Engineer: The target is a head-tail adaptor protein from Jiella, possibly just one domain of it: MAEAGLLNERIAFDEKVATQGEGGGTVSGFAEQFVVAARRRYLRGGEGVQAARLEGRQPVVLTIRRSSQSQGITPEWRARDARSGVVYEIRSVEPSEDRRDLDLLCEVENP

The starting binder is a nanobody, numbered sequentially rather than by an antibody scheme: DVQLQASGGGSVQAGGSLRLSCVASQNLSRFYVVGWYRQVPGSQRERVALIFYDYTFYAGSVEGRFTISRDNAKNSIYLQMNNLKPEDSAVYYCRASDGTDYWGQGTQVTVSS

How does it sit?

Analyst: All structures and outcomes here are computed, with no experiment behind them. CDR2 makes most of the contact. Its F52 lies against target L43, R91, L105 and C106, while Y53 covers target P59 and helix residues G48, V49 and A52, hydrogen-bonding to R57 and E107. Binder Y32 meets target R91 and E107, and framework R47 forms a salt bridge with target E94.

Engineer: What does D54Q, in the binder's CDR2, do?

Analyst: Predicted binding is about the same. D54 only grazes target G45, G46 and V49, whereas the longer, uncharged glutamine rests on G46. The pose shifts and hydrogen bonds form elsewhere, without net benefit, so the starting design remains the reference.

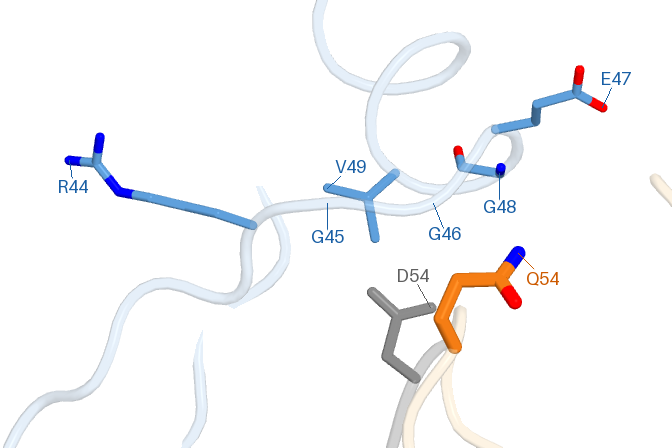
D54Q beside target residues R44 to V49, with the old side chain gray, the new one orange and the target's residues blue. Dashes in these pictures mark polar contacts in a single prediction; the description keeps to bonds found in a majority of the models.

Engineer: And Y32K in CDR1 together with Y55L in CDR2?

Analyst: This mutant is predicted to bind far better and becomes the reference. Lysine gives up Y32's contacts with target R91 and E107 and sits near the like-charged R57. Leucine trades Y55's contacts with target D103 and L105 for hydrophobic packing on L43. Elsewhere, binder R95 and the G60 backbone hydrogen-bond to target S92 and E97 respectively, and binder E63 no longer sits close to the like-charged E97. The nanobody may simply seat better, but neither mutation can be credited alone.

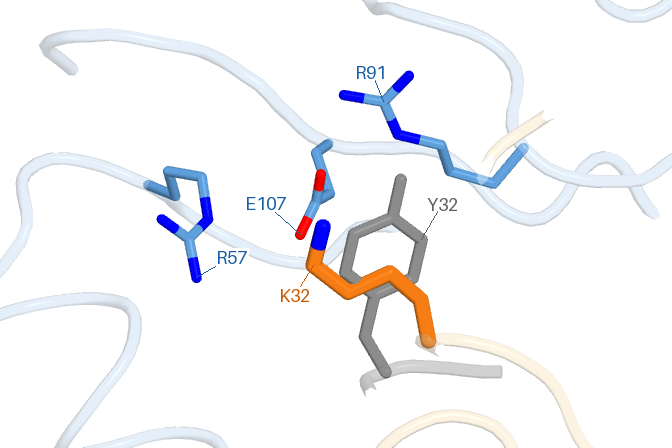
Y32K with target R57, R91 and E107.

Engineer: What about S97T in CDR3?

Analyst: It is predicted to be beneficial and is carried forward. Serine skims target R91, and threonine only skims R91 and S92. Binder V33 gains packing on target L105, however, and D54 bonds to the target's E47 backbone. The branched side chain may steady the loop and help indirectly.

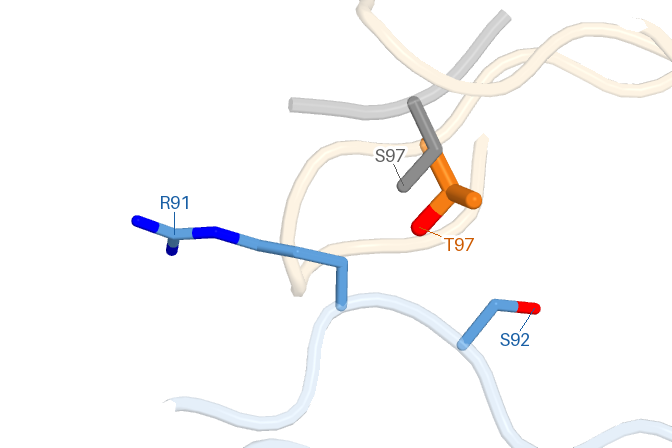
S97T with target R91 and S92.

Engineer: How does F52H in CDR2 fare with D98P in CDR3?

Analyst: Predicted binding is far weaker, and the reference stands. F52 had packed against target L43, P59 and L105, while D98 hardly reached R91. The mutant has no reliable pose, so its contacts can't be read. Histidine may be too polar for that patch, or proline may distort CDR3.

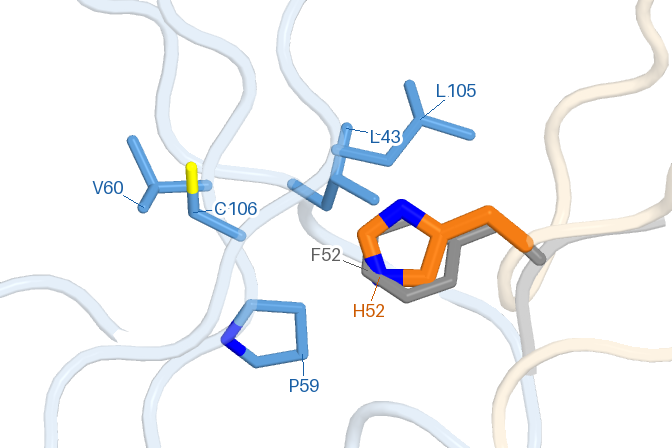
F52H with target L43, P59, V60, L105 and C106.

Engineer: What happens with V33E in CDR1?

Analyst: The prediction is that it is very harmful, so valine stays. V33 nestles against target S92 and L105. Glutamate loses that fit and brings a negative charge near target E94, which probably repels it. Binder F52 also loses touch with target P59.

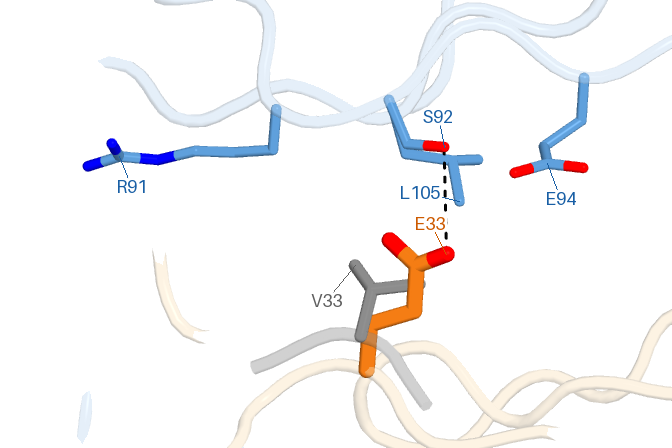
V33E with target R91, S92, E94 and L105.

Engineer: And Y53A in CDR2?

Analyst: The mutant is predicted to bind worse and is dropped. Tyrosine spans target V49, A52 and P59 and hydrogen-bonds to E107, while alanine retains only P59. Binder K32 gains a salt bridge to target E107 but also nears the positive R91, apparently a poor exchange for the ring and its hydroxyl.

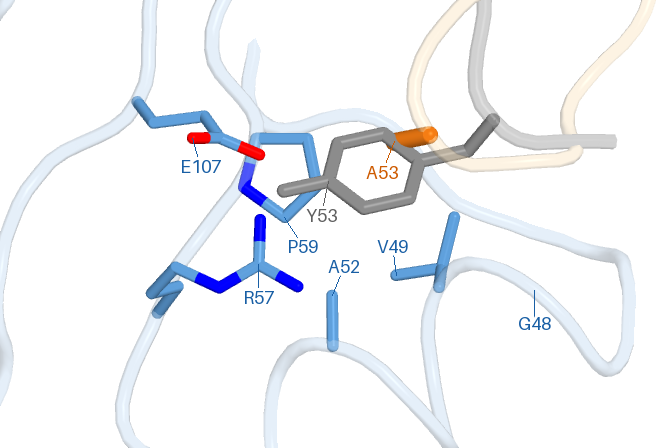
Y53A with target G48, V49, A52, R57, P59 and E107.

Engineer: What does D54N do in that same loop?

Analyst: Predicted binding is stronger, making this the reference. Aspartate had been hydrogen-bonding to the target backbone at E47, G48 and V49. Asparagine bonds to the backbone of R44 and G45 instead and leans on V49. It is about the same size but uncharged, and can donate as well as accept hydrogen bonds, which may suit this loop. Glutamine's lack of benefit, albeit in the starting design, suggests length matters too.

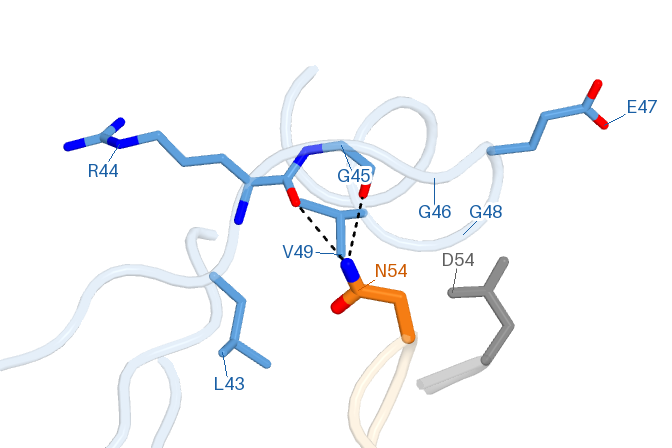
D54N with target residues L43 to V49.

Engineer: What about the same swap in CDR3, D98N?

Analyst: That is predicted to be neutral and isn't kept. Either side chain only brushes target R91, so its charge seems to matter little. Binder K32 gains a salt bridge to target E107 and Y37 a hydrogen bond to target E94, to no overall effect.

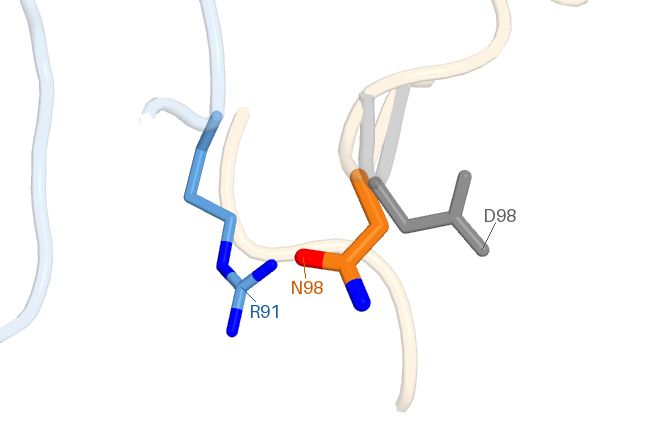
D98N with target R91.

Engineer: And next door, G99N?

Analyst: It is predicted to be strongly deleterious, so glycine remains. G99 makes a backbone-to-backbone hydrogen bond with target R91. Asparagine still bonds to R91, but the backbone pairing goes, as does the packing of binder V33 on target L105 and binder F52 on target C106. Glycine's small size and flexibility probably permit the close approach.

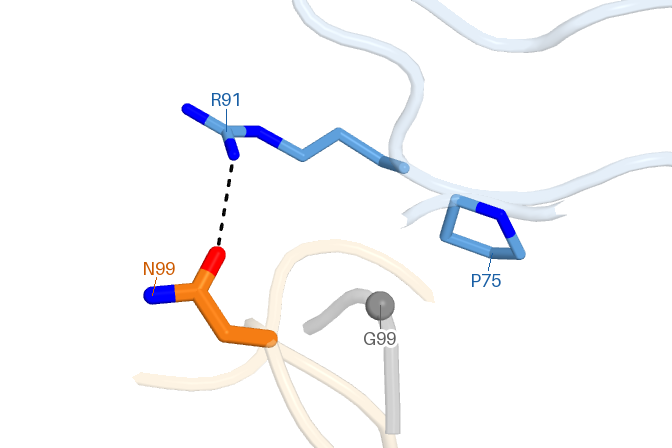
G99N with target P75 and R91.

Engineer: How about L28I in CDR1 with N54D in CDR2?

Analyst: The pair is predicted to bind far worse and is discarded. Neither residue at binder position 28 holds a steady contact. Aspartate moves the hydrogen bonds from the target's R44 and G45 backbone to E47 and G48, and binder R47 loses its bonds to target E94 and P95. This fits the earlier preference for asparagine, though L28I could contribute by altering CDR1's shape.

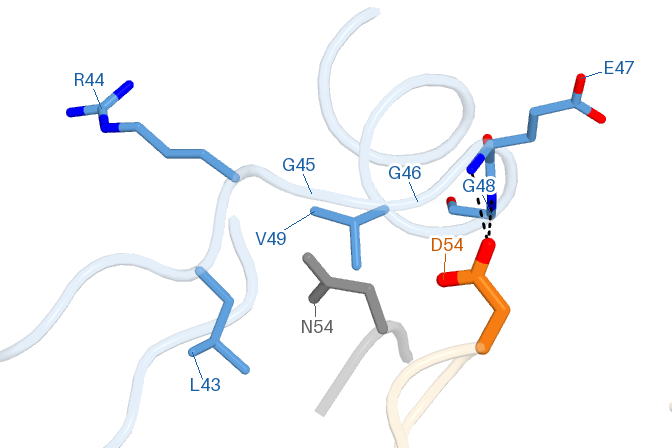
N54D with target residues L43 to V49.

Engineer: What does A59R in CDR2 bring?

Analyst: Predicted binding is essentially unchanged, and so is the reference. Alanine scarcely meets target E97, whereas arginine lies against it and forms a salt bridge. The cost of stripping water from the charges and fixing a long side chain may cancel the gain.

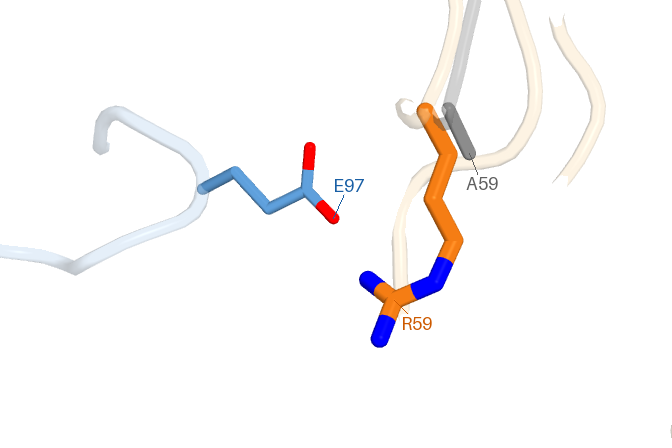
A59R with target E97.

Engineer: And Y53L with N54Q, both in CDR2?

Analyst: Together they are predicted to be very harmful, and neither is kept. Leucine holds only target P59, abandoning the helix and E107. Glutamine swaps the bonds to the target's R44 and G45 backbone for one to G48. Binder R47's salt bridge to target E94 also breaks. The resemblance to Y53A points to the missing tyrosine, but the shares can't be separated.

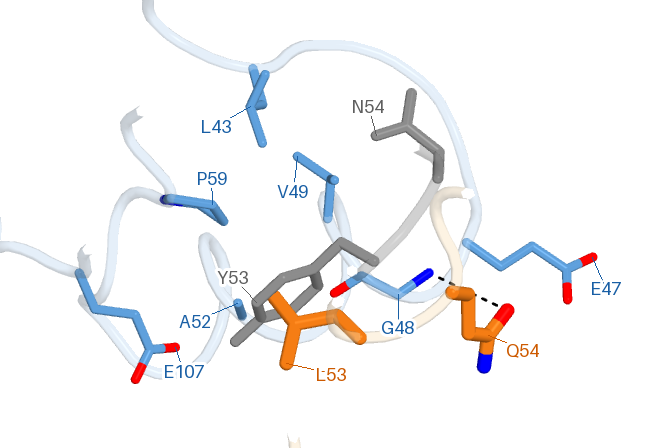
Y53L and N54Q with target L43, E47, G48, V49, A52, P59 and E107.

Engineer: What about V33I in CDR1 with F52Y in CDR2?

Analyst: Binding is predicted to be much weaker, so the reference holds. Isoleucine keeps target L105 and also reaches R91. Tyrosine adds a hydrogen bond to the target's C106 backbone but stops packing on P59 and C106. Binder K32 and Y53 no longer pack against target E107, and binder G99 loses its backbone bond to R91. Extra bulk at either position may push its neighbours out of place.

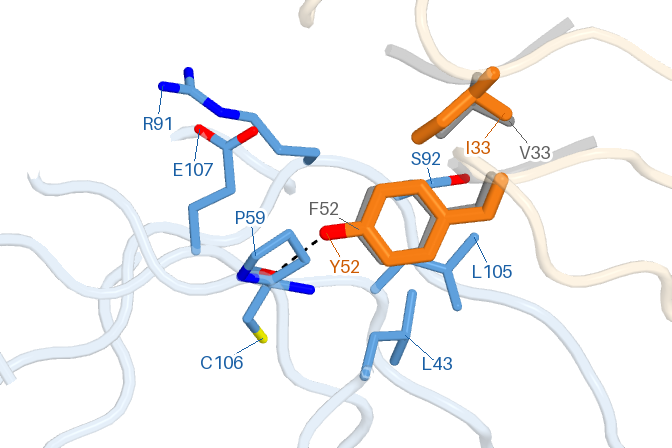
F52Y and V33I with target L43, P59, R91, S92, L105, C106 and E107.

Engineer: What happens with T97S in CDR3?

Analyst: It is predicted to be deleterious, so threonine stays. Its light touch on target R91 and S92 shrinks to R91 alone, and binder G99's backbone bond to R91 disappears. That again suggests threonine helps by positioning CDR3.

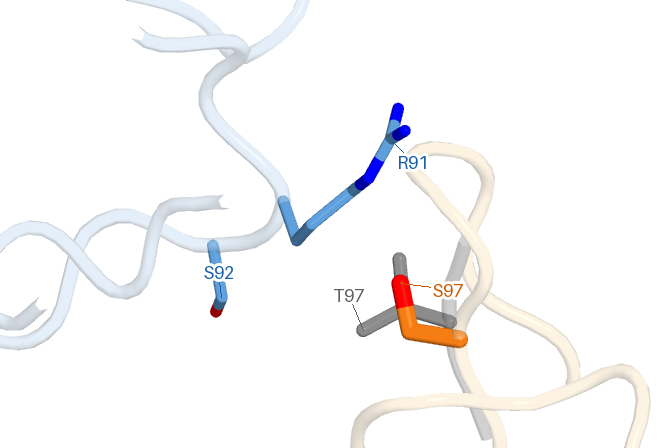
T97S with target R91 and S92.

Engineer: And K32I in CDR1 with R95A in CDR3?

Analyst: This mutant is predicted to bind much worse and is set aside. Isoleucine keeps lysine's contact with target E107 and adds R91. Alanine makes no lasting contact, forfeiting arginine's hydrogen bond to target S92 and salt bridge to E94. Binder V33, F52 and Y53 lose some packing too. Removing the arginine is the likelier cause, though no mutant isolates it.

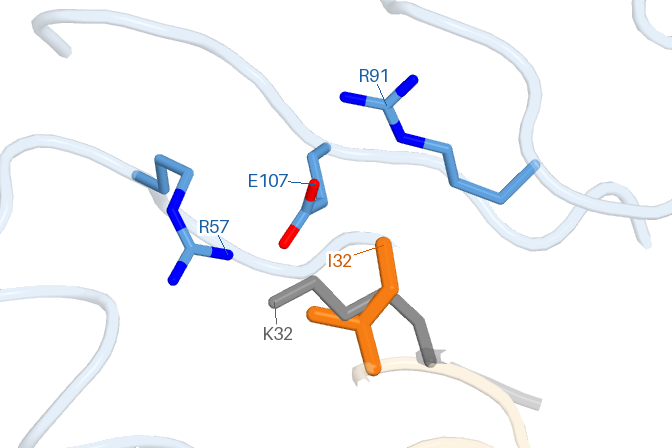
K32I with target R57, R91 and E107.

Engineer: How does K32D in CDR1 fare with F52W in CDR2?

Analyst: Predicted binding is far weaker, and both are left out. Aspartate forms a salt bridge with target R91 but sits near the negative E107, where lysine had packed. Tryptophan keeps phenylalanine's contacts and adds target V60, yet binder V33, R47 and R95 lose contacts with target L105, P95 and S92 respectively. Repulsion, crowding or both could be responsible.

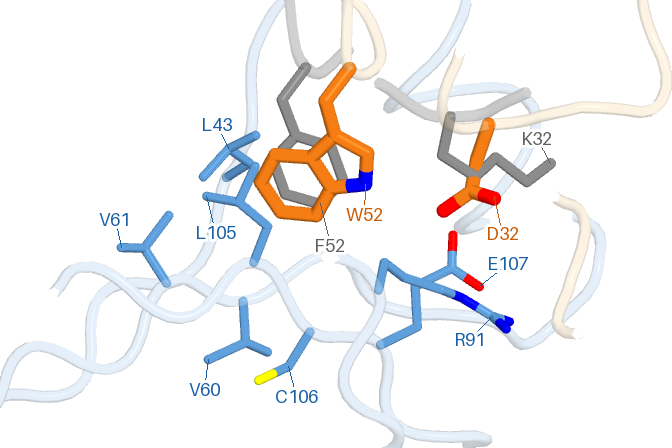
F52W and K32D with target L43, V60, V61, R91, L105, C106 and E107.

Engineer: Which design comes out best overall?

Analyst: The one carrying Y32K, D54N, Y55L and S97T. It has a confidently modelled interface and is predicted to bind far better than the start: DVQLQASGGGSVQAGGSLRLSCVASQNLSRFKVVGWYRQVPGSQRERVALIFYNLTFYAGSVEGRFTISRDNAKNSIYLQMNNLKPEDSAVYYCRATDGTDYWGQGTQVTVSS

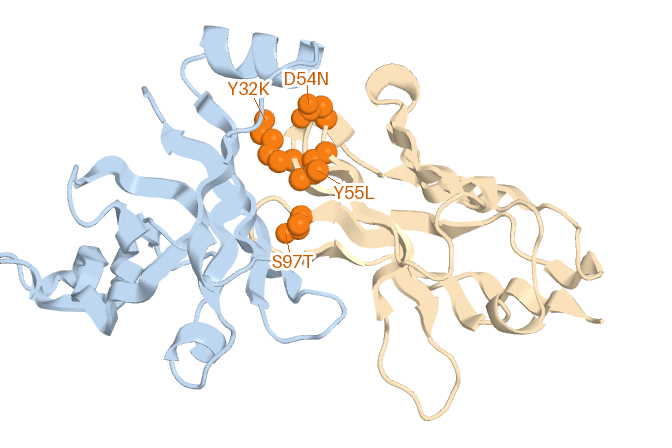
The whole final complex, with the target pale blue, the binder pale orange and the side chains that differ from the start as orange spheres.

Engineer: So what does this target want from a binder?

Analyst: The predictions favor snug hydrophobic packing on target L43, P59, V61, L105 and C106, supplied chiefly by binder F52, with V33, L55 and F57 alongside. They favor tyrosine at binder position 53 to span the target helix and E107, and a short, neutral amide at 54 for the target's R44 and G45 backbone. Binder R47 and R95 pair with target E94, while G99, apparently helped by T97, bonds to the target's R91 backbone. Binder K32 rests on target E107, though its own contribution is unresolved.

They disfavor an acid at binder position 33, losing the tyrosine at 53 and, judging from asparagine, a side chain at 99. Histidine, tyrosine and tryptophan at 52 all fare badly, but only alongside other mutations. An added salt bridge to target E97 brings no predicted gain, so preserving the central fit appears to matter more than collecting contacts.